The starting design was a minibinder of 69 residues, set against a DUF4254 domain-containing protein from Nocardioides.

Target sequence: MRTPHPALHALHVALDALPPPHSRQGPALGNWRWTVRQRLAGVRSLLLNETDTYGPAWRAPEGSGLLDARNTLLERVRVYDTLMLQTPEPDVVRRDLMRLLIDVDNHTARVRDALAASPPA

Starting binder sequence: SGTLTFRELLEKLRDVVRNGEDVDAFDFGAFVPTTDTERRNYRILKTGAKYIKDIPQLLLSLIDIFLAQ

Co-folded model of the target and the binder:
């Protein structure tokens, strides 16, 4: 069984902590928005650091597709970071962010597989 | 050509989304960003329109965030 990257786990935990509707008055929803934005920054760092961690995989013939996928995911993270500022629909954003988590996790698995397939230097 | 302001672009896109019209046909080229803030916000809007258009509530929220600025 594959263990998700710590940044993805941290975002998942934060998304599960969305206060129920009756608890969203006061600071709780704002604190949740802030926490999710911090976890999104962790996912952004994960994606940005891929070239340093998996350098040979990026240079293989298959690597251009992985770089394009990573750049697309970075753009999607920026959309959600913006939405966290003040979206009135936190349940909808939470659900869609769970989908983003799956897409990032699948991408990191693809990068890992590409690295495992690369010949040793 | 850039014939619209960013606010005018946002208002037109909001109408497209509210009316259930085709977001993929929307003319983003009607606005030409001229500042770094405009270029960043314009890119975020276009990415949102591409990736969250099937969830109109989210795209409307993104538009409204920019309109409030």
């Amino acid at each position: 069984m594959r263990t998700p990257h710590p940044a993805l786990h941290a975002l998942h935990v934060a998304l599960d902590a969305l206060p129920p509707p009756h608890s969203r008055q006061g600071p709780a929803l704002g604190n949740w928005r802030w926490t999710v934005r911090q976890r999104l920054a962790g996912v952004r760092s994960l994606l940005l650091n891929e070239t340093d961690t998996y350098g040979p995989a990026w240079r293989a013939p298959e690597g251009s597709g992985l770089l394009d996928a990573r750049n697309t995911l970075l753009e999607r993270v920026r959309v959600y970071d913006t939405l966290m500022l003040q979206t009135p629909e936190p349940d909808v954003v939470r659900r869609d962010l769970m989908r983003l988590l799956i897409d990032v996790d699948n991408h990191t698995a693809r990068v890992r597989d590409a690295l495992a397939a690369s010949p040793p230097a | 050509s850039g014939t619209l302001t960013f606010r005018e672009l946002l208002e037109k896109l909001r109408d497209v989304v509210r009316n259930g019209e085709d977001v993929d046909a929307f003319d983003f080229g009607a606005f030409v960003p001229t500042t770094d803030t405009e270029r960043r916000n314009y890119r975020i809007l276009k990415t949102g329109a591409k990736y969250i258009k099937d969830i109109p509530q989210l795209l409307l929220s993104l538009i409204d965030i920019f309109l409030a600025q």

All structures and outcomes described here were predicted computationally, and none was checked by experiment.

From the binder's second helix, Ile44 and Thr47 rested on target Val79, Thr47 also hydrogen-bonded to target Glu75, and Tyr51 lay against target Thr72 and Arg76. In the following loop, Ile55 met target Val92 and Asp96. Along the third helix, Gln57 touched target Glu89, Leu58 covered target Val92 and Val93, and Leu62 and Ile65 shared target Thr82, with Ile65 extending to target Leu83 and Gln86. This design was the first baseline, the best binder so far, from which candidates were made by mutation.

Bearing I44Q and L58W, the first candidate was predicted to bind far less strongly than the baseline. It could not be placed reliably on the target. A polar glutamine may have suited target Val79 poorly, or tryptophan may have been too bulky beside target Val92 and Val93.

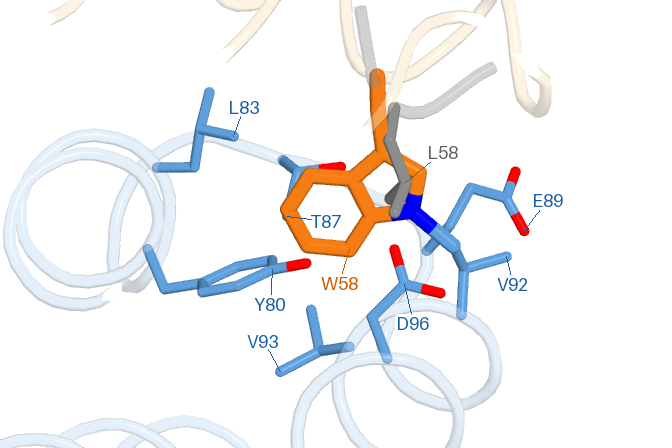
L58W near target Leu83, Val92 and Val93, with the old side chain gray, the new one orange and target residues blue. Dashes in these pictures mark polar contacts in a single prediction; some don't hold up in repeat predictions, and the text doesn't count them.

The Q57R and I65Y form performed far worse than the baseline in the predictions. Arg57 gained a salt bridge to target Glu89, but Tyr65 lost isoleucine's contacts with target Leu83 and Gln86, and binder Thr47 lost its hydrogen bond. Those losses apparently outweighed the new charge pair.

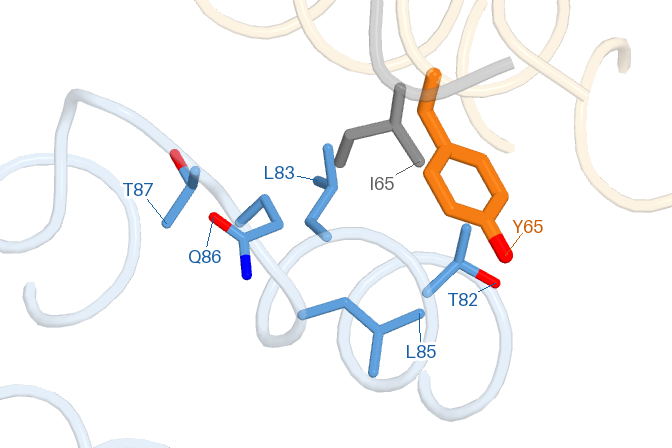
I65Y beside target Thr82, Leu83 and Gln86.

Together, I52F and S61R severely compromised predicted affinity. Both original residues had only grazed the target, whereas Phe52 lay against target Val79, Tyr80 and Leu83, and Arg61 met target Leu83 and Pro88 and hydrogen-bonded to target Gln86. These added contacts did not explain the decline.

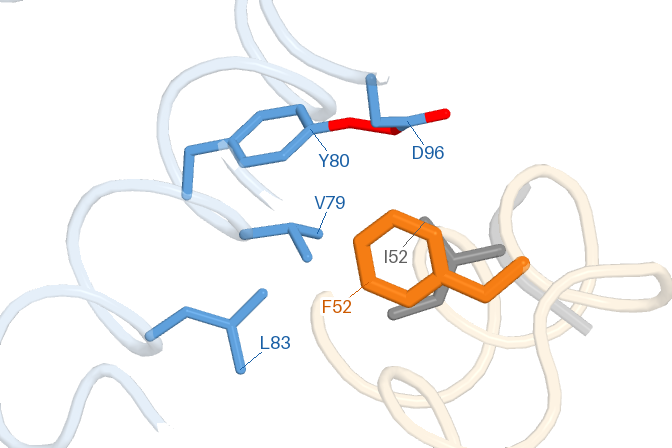
I52F with target Val79, Tyr80, Leu83 and Asp96.

There was reason to expect that Q57H with L58S made binding weaker. His57 still touched target Glu89, but the short Ser58 hardly reached target Val92 and Val93. Giving up leucine's packing with nothing in its place was a plausible cost.

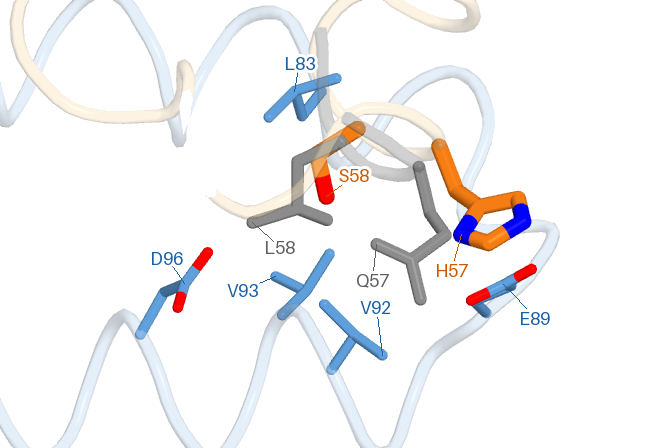
L58S and Q57H near target Glu89, Val92 and Val93.

With Y51A and L58E, the binder was modelled as binding much less strongly, and no dependable arrangement emerged. Alanine removed the ring that had lain against target Thr72 and Arg76, while glutamate brought a charge toward two target valines. Either could have been costly, since nonpolar neighbours do little to stabilize a charge.

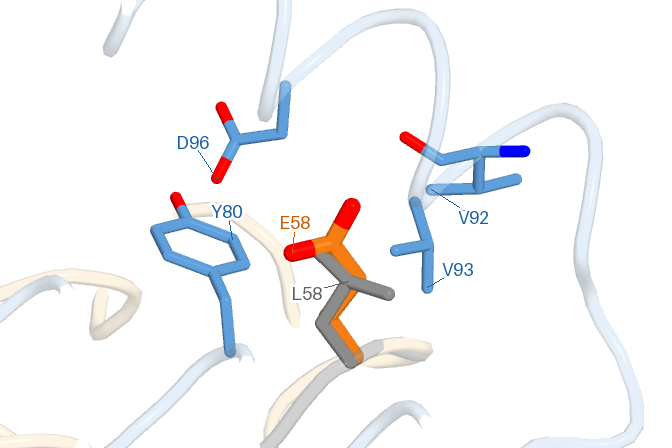
L58E laid onto the earlier design's pose, with target Tyr80, Val92, Val93 and Asp96.

Against the target, the L62F and I65L form was predicted to fare far worse than the baseline. Its position was uncertain, although both mutations preserved hydrophobic character. Side-chain shape may therefore have mattered around target Thr82.

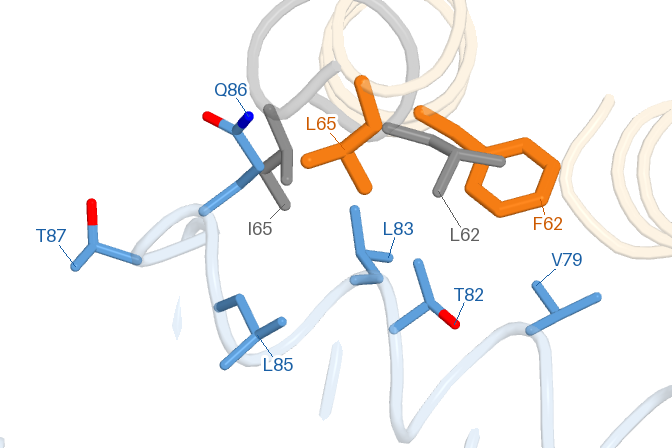
I65L and L62F near target Thr82, Leu83 and Gln86.

Pairing I52V with L62F sharply reduced computed affinity and left the binding geometry unresolved. Valine only shortened a binder residue that had made little contact, so suspicion fell on the larger ring facing target Thr82.

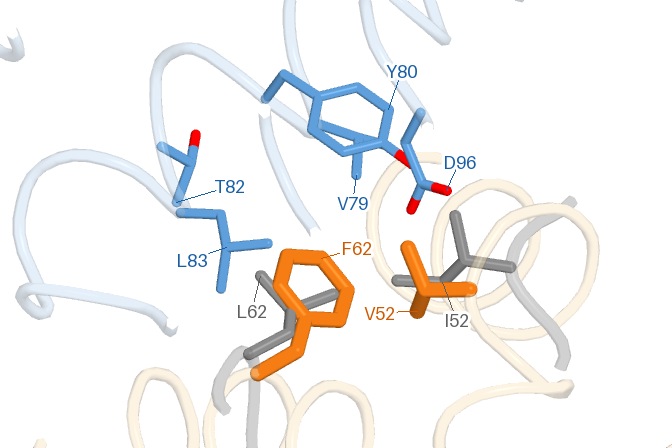
L62F and I52V with target Val79, Tyr80, Thr82 and Leu83.

R43Q combined with L62F was expected to make binding far weaker. Again the binder found no convincing placement, though its Arg43 had merely brushed target Glu75. Three poor candidates sharing L62F suggested that phenylalanine did not fit there, but it was never tested alone.

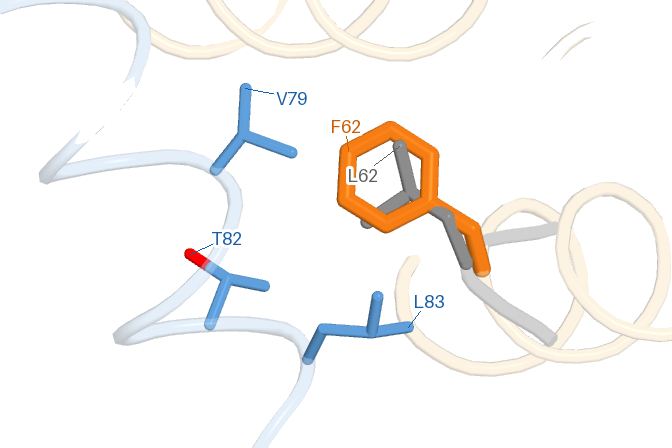
L62F beside target Val79, Thr82 and Leu83.

Carrying I55Q and Q57K, the binder was predicted to bind more strongly. Lys57 formed a salt bridge with target Glu89, Gln55 kept contact with target Val92 but left target Asp96, and binder Thr47 reached target Arg76. The charge pair may have helped, as may removing a hydrophobic side chain from beside an aspartate. Both mutations entered the baseline.

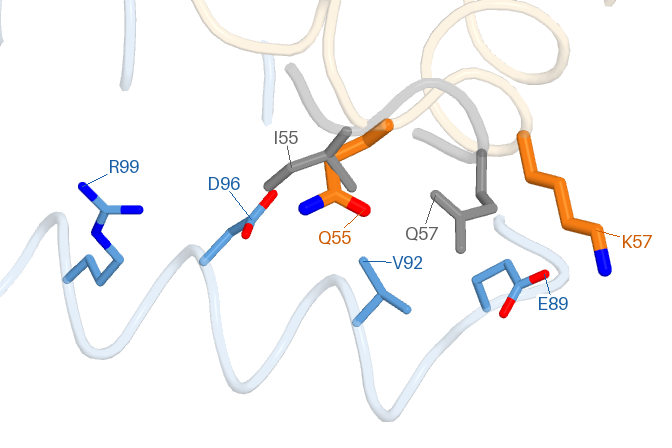
I55Q and Q57K near target Glu89, Val92 and Asp96.

The R40I and F66N form fell far below the new baseline in predicted binding and could not be positioned with confidence. Binder Arg40 had sat near the like charge of target Arg78, and binder Phe66 had scarcely met target Thr82. Removing a repulsion would ordinarily help, so these contacts left the result unexplained.

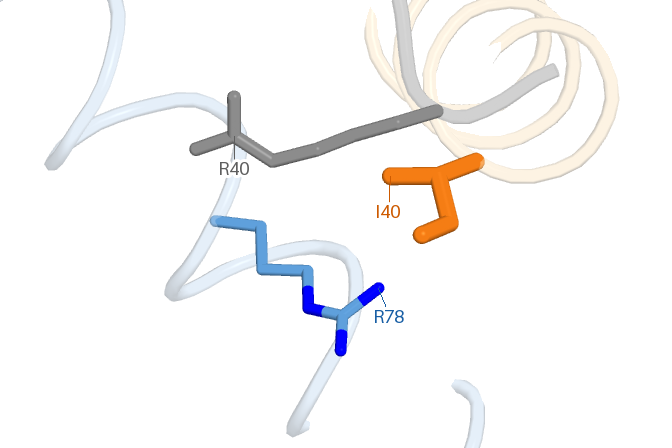
R40I beside target Arg78.

The G48S and S61D mutations greatly weakened modelled affinity, leaving no trustworthy picture of the complex. Serine added a hydroxyl near target Val79, and aspartate put a charge where the binder had touched target Pro88. Both may have been too polar for those neighbours.

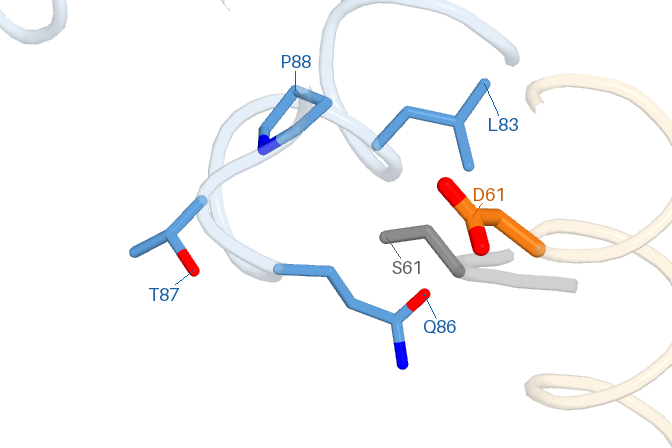
S61D with target Leu83, Gln86, Thr87 and Pro88.

There was reason to expect stronger binding from I52F with S61M. Phe52 spread over target Val79, Tyr80 and Leu83, while Met61 reached target Gln86 as well as Pro88. Some contacts elsewhere lapsed, including that of binder Leu58 with target Val92. Phe52 had made the same contacts alongside Arg61, which suggested that uncharged methionine was the better partner, although the baseline had also changed in between. Both mutations were carried forward.

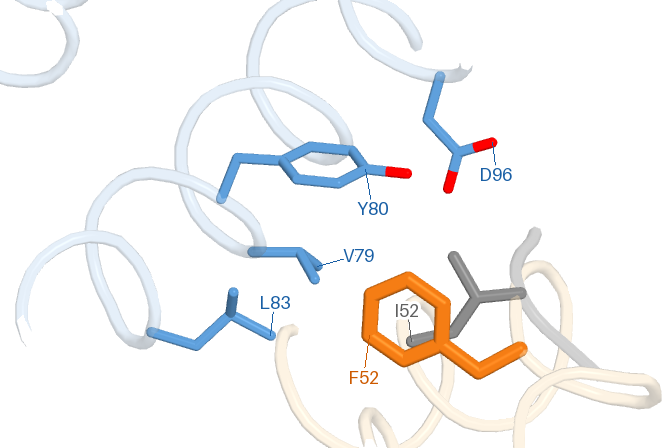
I52F among target Val79, Tyr80, Leu83 and Asp96.

Bearing R40E and T47M, the binder was computed to bind less strongly. Glu40 made a salt bridge with target Arg78, which Met47 also touched. Farther along, however, binder Gln55, Leu58 and Met61 lost contact with target Val92, Glu89 and Gln86, respectively. Gains at one end of the interface may have loosened the other.

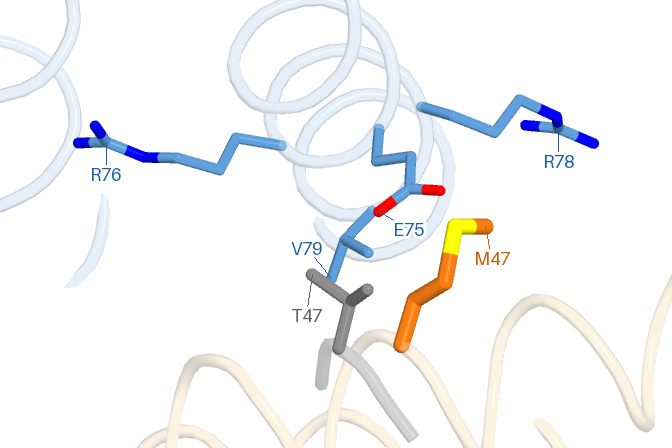
T47M near target Glu75, Arg76, Arg78 and Val79.

The G48A and L58N form performed better than the baseline in the predictions. Alanine's methyl group settled on target Val79, which glycine had hardly reached. Asn58 exchanged leucine's contacts with target Pro88, Glu89 and Val93 for packing against target Leu83 and a hydrogen bond to target Thr87. Binder Gln55 gained a hydrogen bond to target Asp96 and binder Met61 reached target Leu83, while binder Lys57 lost its salt bridge. A closer fit and well-paired polar groups probably repaid that loss, and both mutations joined the baseline.

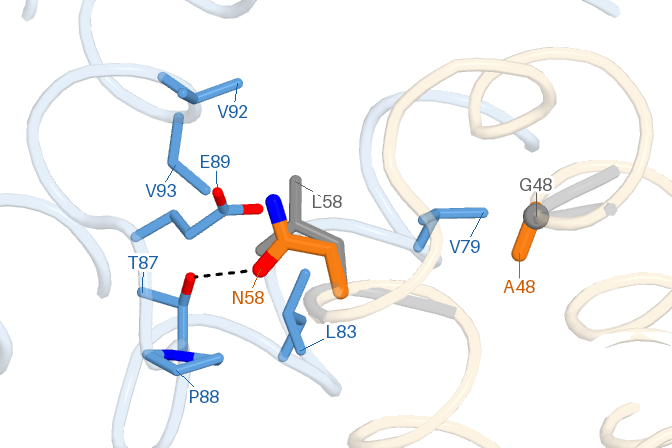
L58N and G48A with target Val79, Leu83 and Thr87.

N58K and M61S together cut predicted affinity steeply, and the binder's placement became unreliable. They removed the amide that had bonded to target Thr87 and the methionine that had spanned target Leu83, Gln86 and Pro88. Serine had been tolerated at binder position 61 earlier, so the lysine, or the double loss, may have been responsible.

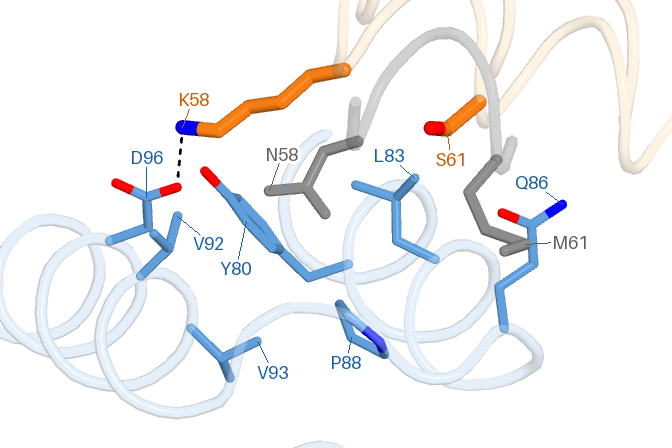
N58K and M61S near target Leu83, Gln86 and Pro88.

F52M with N58L was expected to make binding weaker. Met52 touched the same target residues as phenylalanine, while Leu58 returned to target Val92 and Val93, giving up target Leu83 and the hydrogen bond to target Thr87. That bond may have mattered, but so may the flat, rigid ring at binder position 52. The baseline stood.

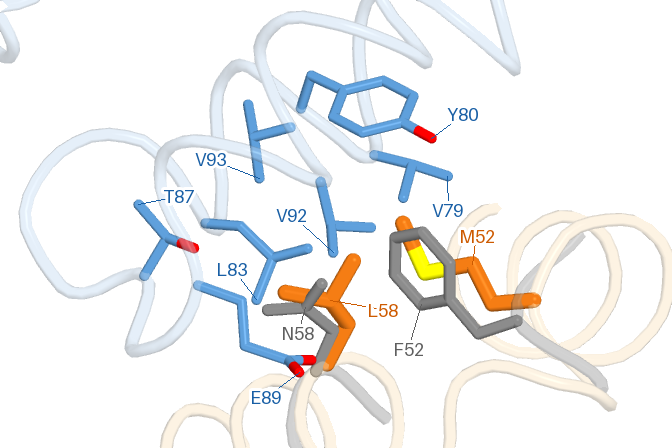
N58L and F52M with target Tyr80, Leu83, Thr87, Val92 and Val93.

The best design overall carried G48A, I52F, I55Q, Q57K, L58N and S61M. It was predicted to bind far better than the starting design, with a confidently modelled interface.

Final binder sequence: SGTLTFRELLEKLRDVVRNGEDVDAFDFGAFVPTTDTERRNYRILKTAAKYFKDQPKNLLMLIDIFLAQ

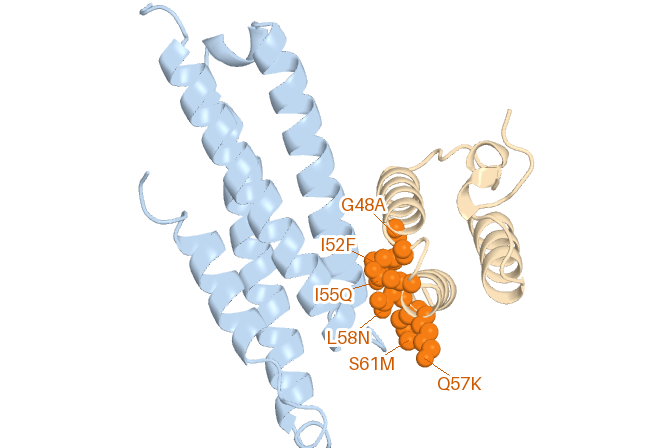
The whole final complex, with the target pale blue, the binder pale orange and side chains that differ from the start as orange spheres.

The predictions favored a binder that covered target Val79, Tyr80 and Leu83 with fitted, nonpolar side chains: Ile44 and a small Ala48 against the valine, an aromatic Phe52 across all three, and a flexible Met61 stretching from the leucine to target Pro88. Aliphatic Leu62 and Ile65, joined by Phe66, held target Thr82, while binder Thr47 and Tyr51 lay along target Arg76. Polar binder residues were favored where they found partners, Asn58 with target Thr87, Gln55 with target Asp96 and Lys57 beside target Glu89.

The predictions disfavored candidates with aromatic rings at binder positions 62 or 65, a charge at 61, or tryptophan, serine or a charge at 58, and an added salt bridge was no guarantee of improvement. Because the mutations came in pairs, these preferences were best supported as combinations.